# A nanobody against a Thermoproteaceae nucleotidyltransferase domain

This site asks a binder to cover a mixed surface, where aromatic and aliphatic side chains lie among charges of both signs, spread over helices and strands. The chemical problem is to bury the nonpolar parts while leaving the polar groups with partners or water. The target is a polymerase beta nucleotidyltransferase domain-containing protein from Thermoproteaceae, and the binder is a 119-residue nanobody.

Target sequence: MSIRWFNLEPAERERVERILAQLLTSEEKVALAFIFGSFLGGGPFRYIDVAIWLAEEGDPVDAALYAEKLAARLTKAVGIPVDVAVINFGPGWLKHRALRGKPLVVKDEVAYAALWANVIDERLGLAHHGYTQE

Starting nanobody: QVQLQESGGGLVQSGGSLRLSCAASRNIAILNTMGWYRQAPGNQRELVASIDQFGDTDYVDSVKGRFTISRDIAENTVYLQMNSLNPEDTAVYYCKGRREVAVTTDDYWGKGTQVTVSS

This is the structural model for those sequences.
Amino acid sequence: MSIRWFNLEPAERERVERILAQLLTSEEKVALAFIFGSFLGGGPFRYIDVAIWLAEEGDPVDAALYAEKLAARLTKAVGIPVDVAVINFGPGWLKHRALRGKPLVVKDEVAYAALWANVIDERLGLAHHGYTQE
Amino acid sequence: QVQLQESGGGLVQSGGSLRLSCAASRNIAILNTMGWYRQAPGNQRELVASIDQFGDTDYVDSVKGRFTISRDIAENTVYLQMNSLNPEDTAVYYCKGRREVAVTTDDYWGKGTQVTVSS
């Protein structure tokens, strides 16, 4: 009773994605945004997972507070719980999950390409990164 | 707007090899999928090979084991290595890129390069 599951028709999923993309695009601080997790699976889900890459990293505490306030605004807009993770400071596995998801906003193509290169380098191991350290 | 330019086509004997290149005007990391299509006269354009952002590939059955798609993100280029060519591979080969961001899908096509395999 206190736990709600959502299961949206394809057209409703597309509408939710469009609303999220529009709102995230309007966020000046957001350079990249991704949707990931169970929402993309096409079946039931409890939350929408959103990852954001901030244009300016700044302080991690301020970034986390921004993300919580953003999550509340997105939740209100779509009527579905939205979780927002800042991936600038996140571990490699979180960046990997975000990139395996669906891009909603790509304002900074250079940052996007660099993020992909970093994730691919970590995935392929030392043979390809003999000159690269983290 | 992404511009794609193919090169590497030409005339080759049956059993020979060619390597096609597709240079992109923007960073190919922004494209979710890139691929090669071909069209012989009188036929519809058909998918030959595709590669996604993770490097996972897919091939039409008639080219499996003979063709290899690959990419070089640093060079903004996608390649198609074509081995063991036969006359049925004769076609115009097109590079395609697909950008999917949110609900928007944009497809980008090259102008094509002719591959002719003589018997």

Numbering is sequential along each chain and follows no antibody scheme. Structures and binding changes are computed and scored by a model, with nothing measured at the bench. Each variant carries one mutation in the nanobody and is compared with the incumbent, the best design so far.

## CDR2 at target Tyr112 and Trp116

With tyrosine in place of Gln53, the modelled interface deteriorates. The glutamine hydrogen-bonds to target Tyr112 and rests against target Trp116, whereas tyrosine keeps only the Trp116 contact. The nanobody also shifts, gaining a salt bridge from its Asp56 to target Arg100 but losing the one from its Arg26 to target Glu109, along with Ala29's contact with target Ala113. The cost may therefore extend beyond the missing hydrogen bond.

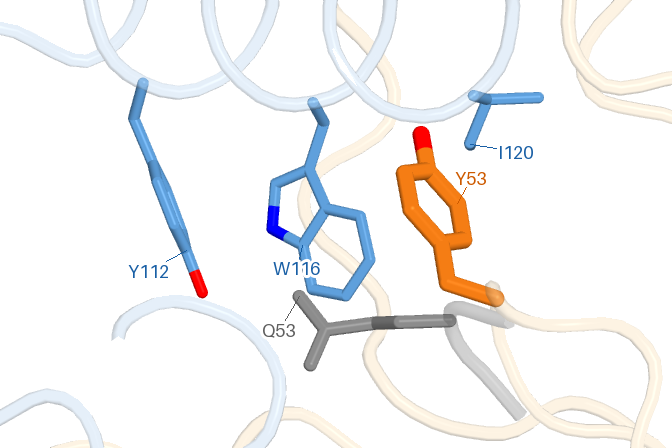
Tyrosine (orange, new) in place of Gln53 (gray, old), with target Tyr112, Trp116 and Ile120 in blue. Throughout, dashed lines are the polar contacts of just the one model drawn; the text counts only contacts that most of the models share.

## The charges around target Glu109

Lysine in place of Arg26, in CDR1, is superior by the score and becomes the incumbent. Both side chains form a salt bridge with target Glu109. The pose adjusts, so that binder Val101 meets target Val105 and binder Ala102 gives up a backbone hydrogen bond to target Lys102. Lysine's more compact charged group may allow better seating, though the contacts do not establish why.

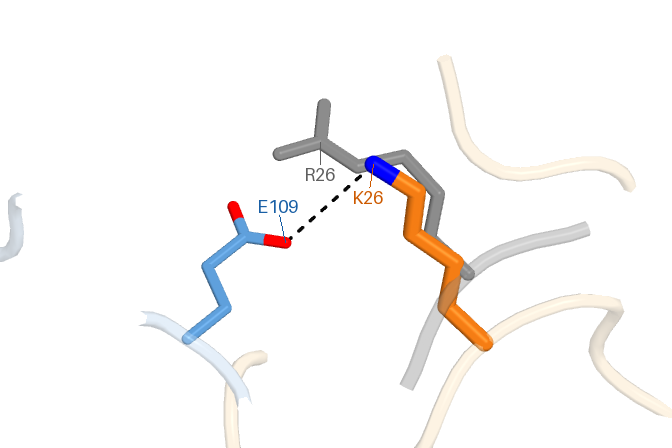
Lysine in place of Arg26, beside target Glu109.

Serine in place of Arg99, in CDR3, makes the modelled interface deteriorate sharply. In the incumbent this arginine also pairs with target Glu109, while the short, neutral serine finds no lasting partner. The binder moves, recovering the hydrogen bond to target Lys102 and losing contact with target Val105. The lost charge pair is the likeliest cause.

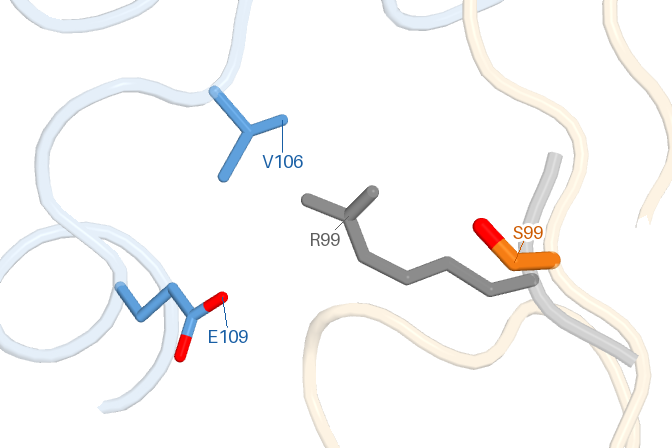
Serine in place of Arg99, with target Val106 and Glu109.

## Position 53 and the aromatic patch

Asparagine in place of Gln53 leaves the modelled interface essentially unchanged, and the incumbent stays. The shorter amide still touches target Trp116 but loses the hydrogen bond to target Tyr112, so that bond is not indispensable. Gains elsewhere may compensate: binder Phe54 reaches target His96, and binder Ala102 bonds again to target Lys102.

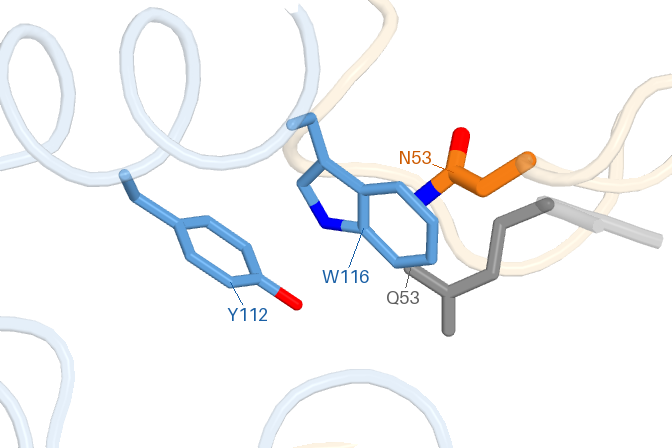
Asparagine in place of Gln53, near target Tyr112 and Trp116.

The variant with isoleucine in place of Gln53 is inferior by the score. Isoleucine lies against target Trp116, but its hydrocarbon side chain cannot hydrogen-bond to target Tyr112. In CDR3, the bond to target Lys102 returns and the contact with target Val105 goes. Nonpolar contact alone seems a poor substitute for the amide.

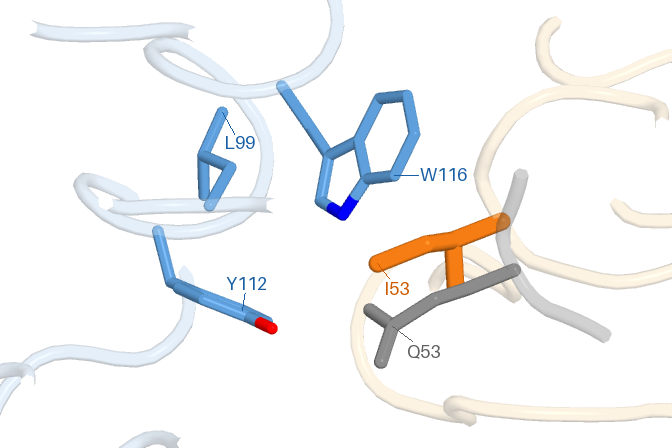
Isoleucine in place of Gln53, with target Leu99, Tyr112 and Trp116.

When serine stands in place of Gln53, the modelled interface deteriorates. Serine also keeps the target Trp116 contact and loses the Tyr112 bond, while binder Phe54 gains a contact with target His96 and a backbone hydrogen bond to target Arg123. All four replacements lose the same bond and only asparagine holds level, suggesting that an amide suits this position better than a hydroxyl or a nonpolar group.

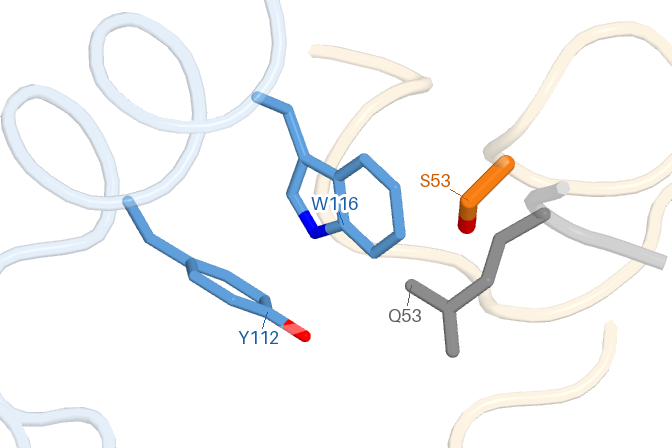
Serine in place of Gln53, near target Tyr112 and Trp116.

## CDR1 along the helix at target Ala113

Phenylalanine in place of Asn27 is about equivalent by the score and is not carried forward. Asparagine touches target Ala113, and the ring extends that contact to target Val110. The wider footprint brings no clear benefit, perhaps because it lies at the rim of the interface.

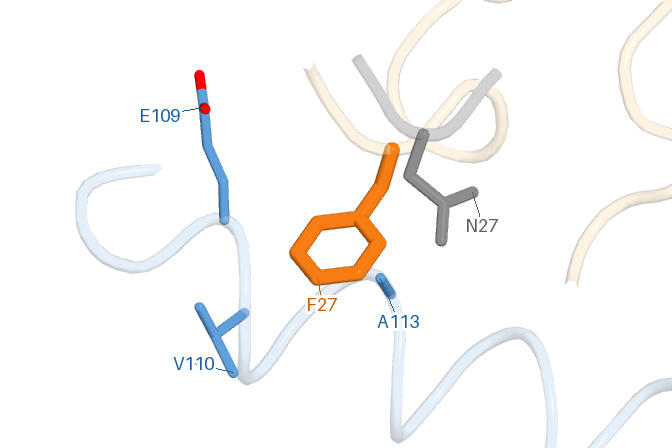
Phenylalanine in place of Asn27, with target Glu109, Val110 and Ala113.

With valine in place of Ala29, the modelled interface improves, and this variant becomes the incumbent, retaining Lys26. Alanine contacts target Ala113 and Trp116; valine keeps both and adds target Tyr112. Its two extra methyl groups plausibly fill space between the aromatic rings. The gain comes even though binder Gln53 stops packing against target Trp116 and binder Val101 leaves target Val105.

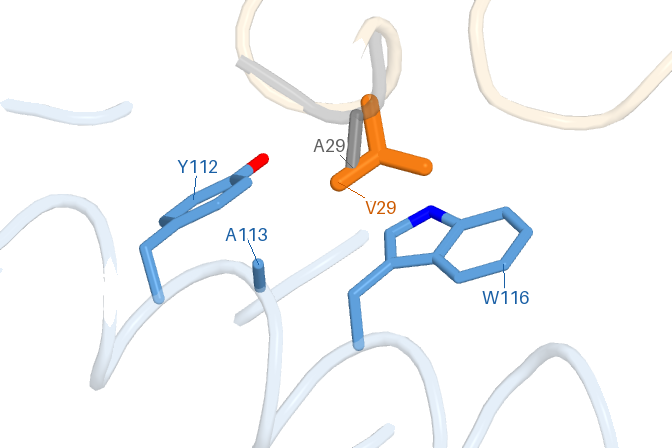
Valine in place of Ala29, among target Tyr112, Ala113 and Trp116.

## The surroundings of target Glu109

Leucine in place of Arg99 is far inferior by the score. The salt bridge to target Glu109 disappears, leucine makes no persistent contact of its own, and binder Asn27 loses touch with target Ala113. Since leucine fares much as serine does, nonpolar bulk appears unable to replace arginine's reach and charge.

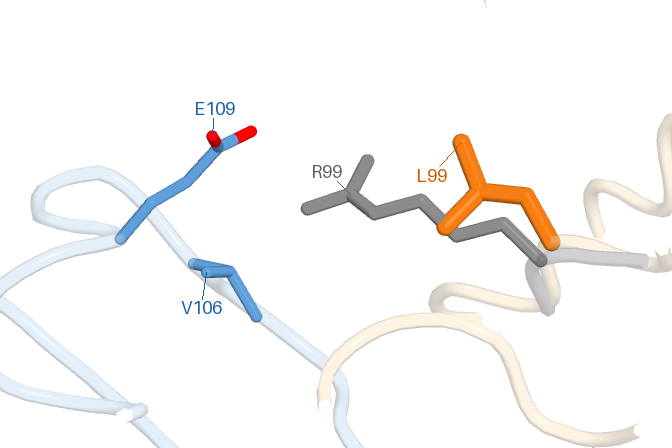
Leucine in place of Arg99, with target Val106 and Glu109.

Tyrosine in place of Ile30 causes the modelled interface to deteriorate. Both residues lie against target Glu109, and tyrosine adds a hydrogen bond to its backbone. The contacts do not explain the decline, although a large ring may be awkward to accommodate against the helix.

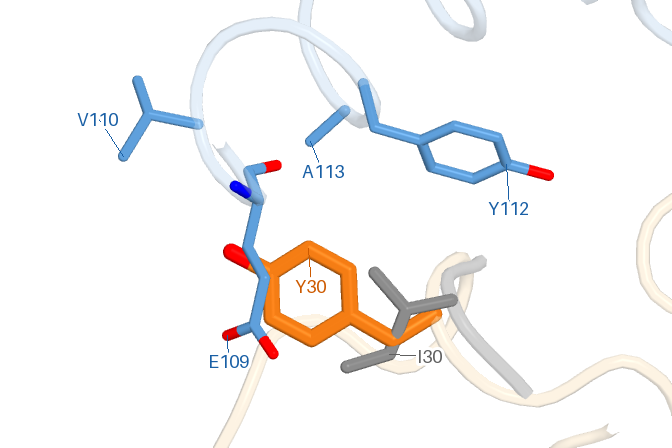
Tyrosine in place of Ile30, with target Glu109, Val110, Tyr112 and Ala113.

## CDR2 beside target Arg100

With arginine in place of Asp56, the design is inferior by the score. The aspartate only grazes target Arg100, but the mutation brings a positive charge close to that positive side chain. Repulsion is the natural inference, and it shows how a residue with little direct contact can still matter.

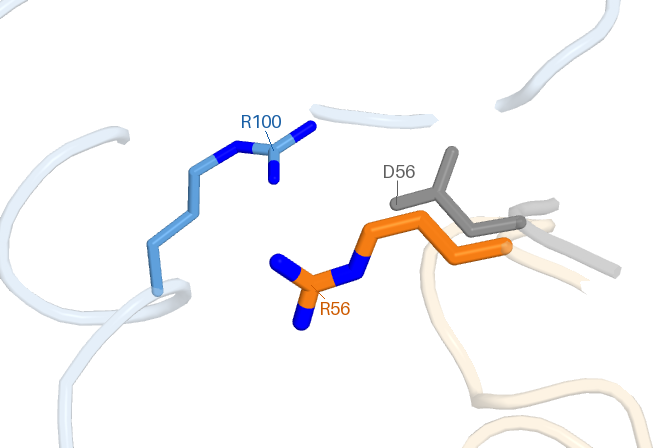
Arginine in place of Asp56, near target Arg100.

## CDR3 on the target strand

The modelled interface deteriorates greatly with tryptophan in place of Ala102. Alanine touches target Leu104 and makes a main-chain-to-main-chain hydrogen bond with target Pro103. Tryptophan preserves both and adds contacts with target Glu17, Arg18, Ala21 and Lys102, but the nanobody is displaced. Binder Ile30 now meets target Trp116, Ala117 and Ile120, while Lys26 loses its salt bridge and Val29 leaves target Ala113 and Trp116. The bulky indole seems to win local contact at the expense of CDR1's fit.

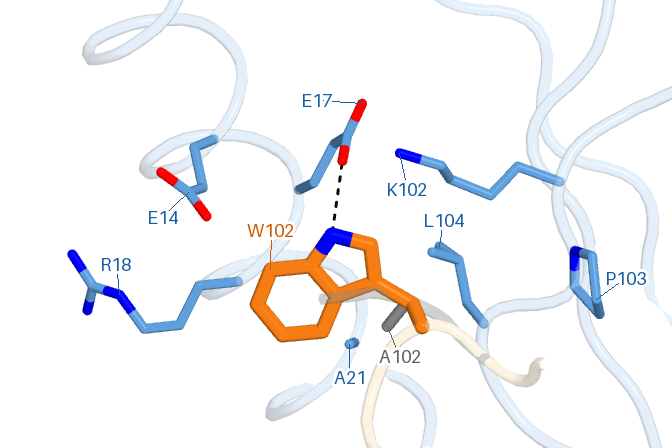
Tryptophan in place of Ala102, with target Glu14, Glu17, Arg18, Ala21, Lys102, Pro103 and Leu104.

Leucine in place of Val101 proves inferior by the score. Valine sits against target Pro103, Leu104 and Val106; leucine loses Leu104, and the pose changes. Both are hydrophobic, so shape probably decides, with the shorter, beta-branched valine better matched to the strand.

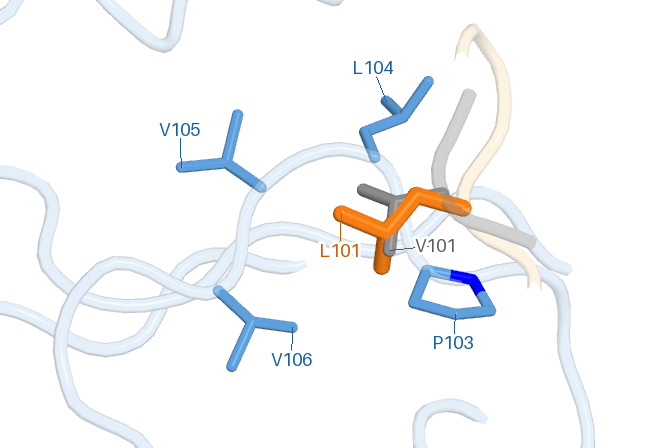
Leucine in place of Val101, along target Pro103, Leu104, Val105 and Val106.

## Position 29 beside target Trp116

Histidine in place of Val29 makes the modelled interface deteriorate. It keeps valine's contacts with target Ala113 and Trp116 and hydrogen-bonds to target Asp121, but gives up target Tyr112. The neighbours rearrange around Trp116: binder Gln53 and Phe54 now pack against it, while Gln53's backbone hydrogen bond to it and the contact from framework Ile73 are lost. Binder Val101 also regains target Val105. The new polar bond apparently does not repay the loss of valine's compact fit.

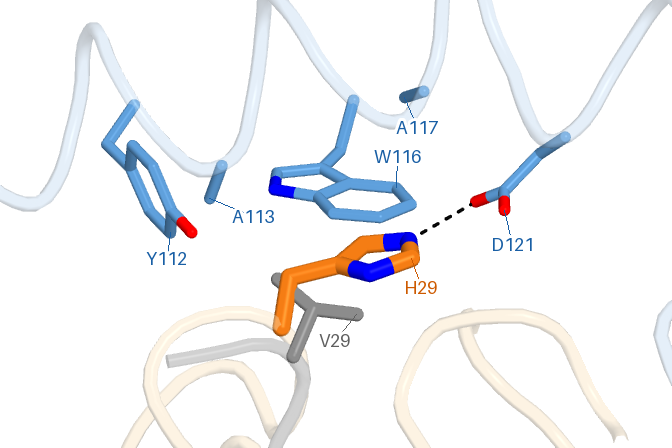
Histidine in place of Val29, with target Tyr112, Ala113, Trp116, Ala117 and Asp121.

## CDR3 facing target Glu109

The variant with threonine in place of Arg99 is inferior by the score. Like serine and leucine, threonine forfeits the salt bridge to target Glu109 and makes no stable target contact. Its penalty is smaller, for reasons the contacts do not reveal, but all three results point to the value of the charge pair.

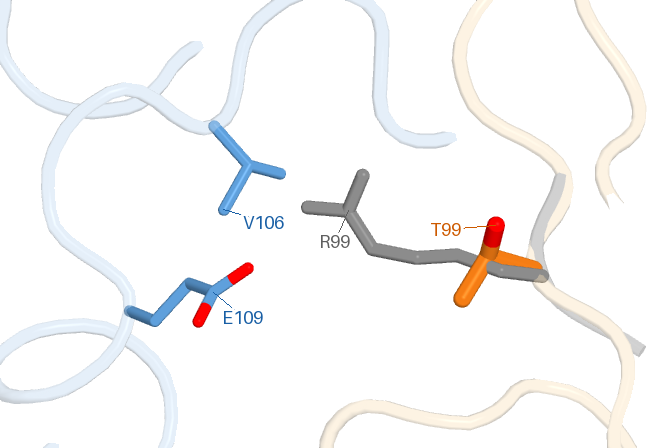
Threonine in place of Arg99, with target Val106 and Glu109.

## The resulting interface

The best design carries lysine in place of Arg26 and valine in place of Ala29. It is far superior to the start by the score, and its interface is predicted with confidence.

Final nanobody: QVQLQESGGGLVQSGGSLRLSCAASKNIVILNTMGWYRQAPGNQRELVASIDQFGDTDYVDSVKGRFTISRDIAENTVYLQMNSLNPEDTAVYYCKGRREVAVTTDDYWGKGTQVTVSS

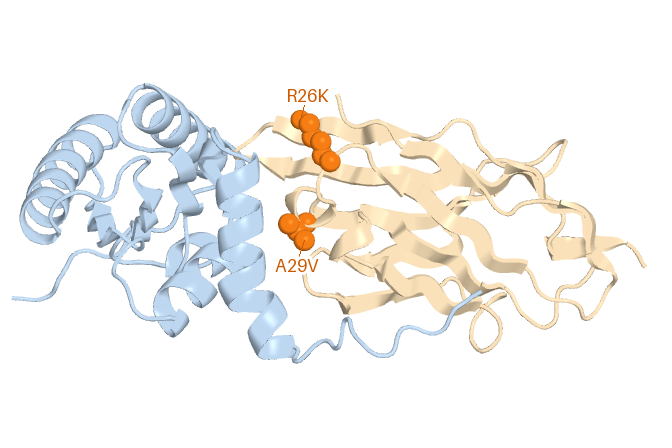
The final complex, with the target pale blue, the nanobody pale orange and the side chains that differ from the start as orange spheres.

## What this target wants from a binder

The predictions favor two positive charges at target Glu109: lysine at binder position 26 and arginine at 99. On the same helix they favor compact nonpolar side chains, with Val29 meeting target Tyr112, Ala113 and Trp116, and Ile30 beside target Glu109. Binder position 53 does best with an amide, while 27 tolerates either asparagine or phenylalanine.

Along the target strand, the preference is for small binder residues: Val101 on the hydrophobic surface, and Ala102 pairing its backbone with target Pro103. Binder Phe54 against target Leu99, Arg100 and Ile120, framework Arg71 and Ile73 against target Trp116, and Val103 against target Glu14 complete the modelled interface, though none is tested by mutation.

The predictions argue against removing the charge at binder position 99, placing a positive charge at 56 near target Arg100, or using bulkier residues in place of Val29, Ile30, Val101 and Ala102. An added contact or hydrogen bond is not enough to improve predicted binding, especially when it unseats the rest of the nanobody.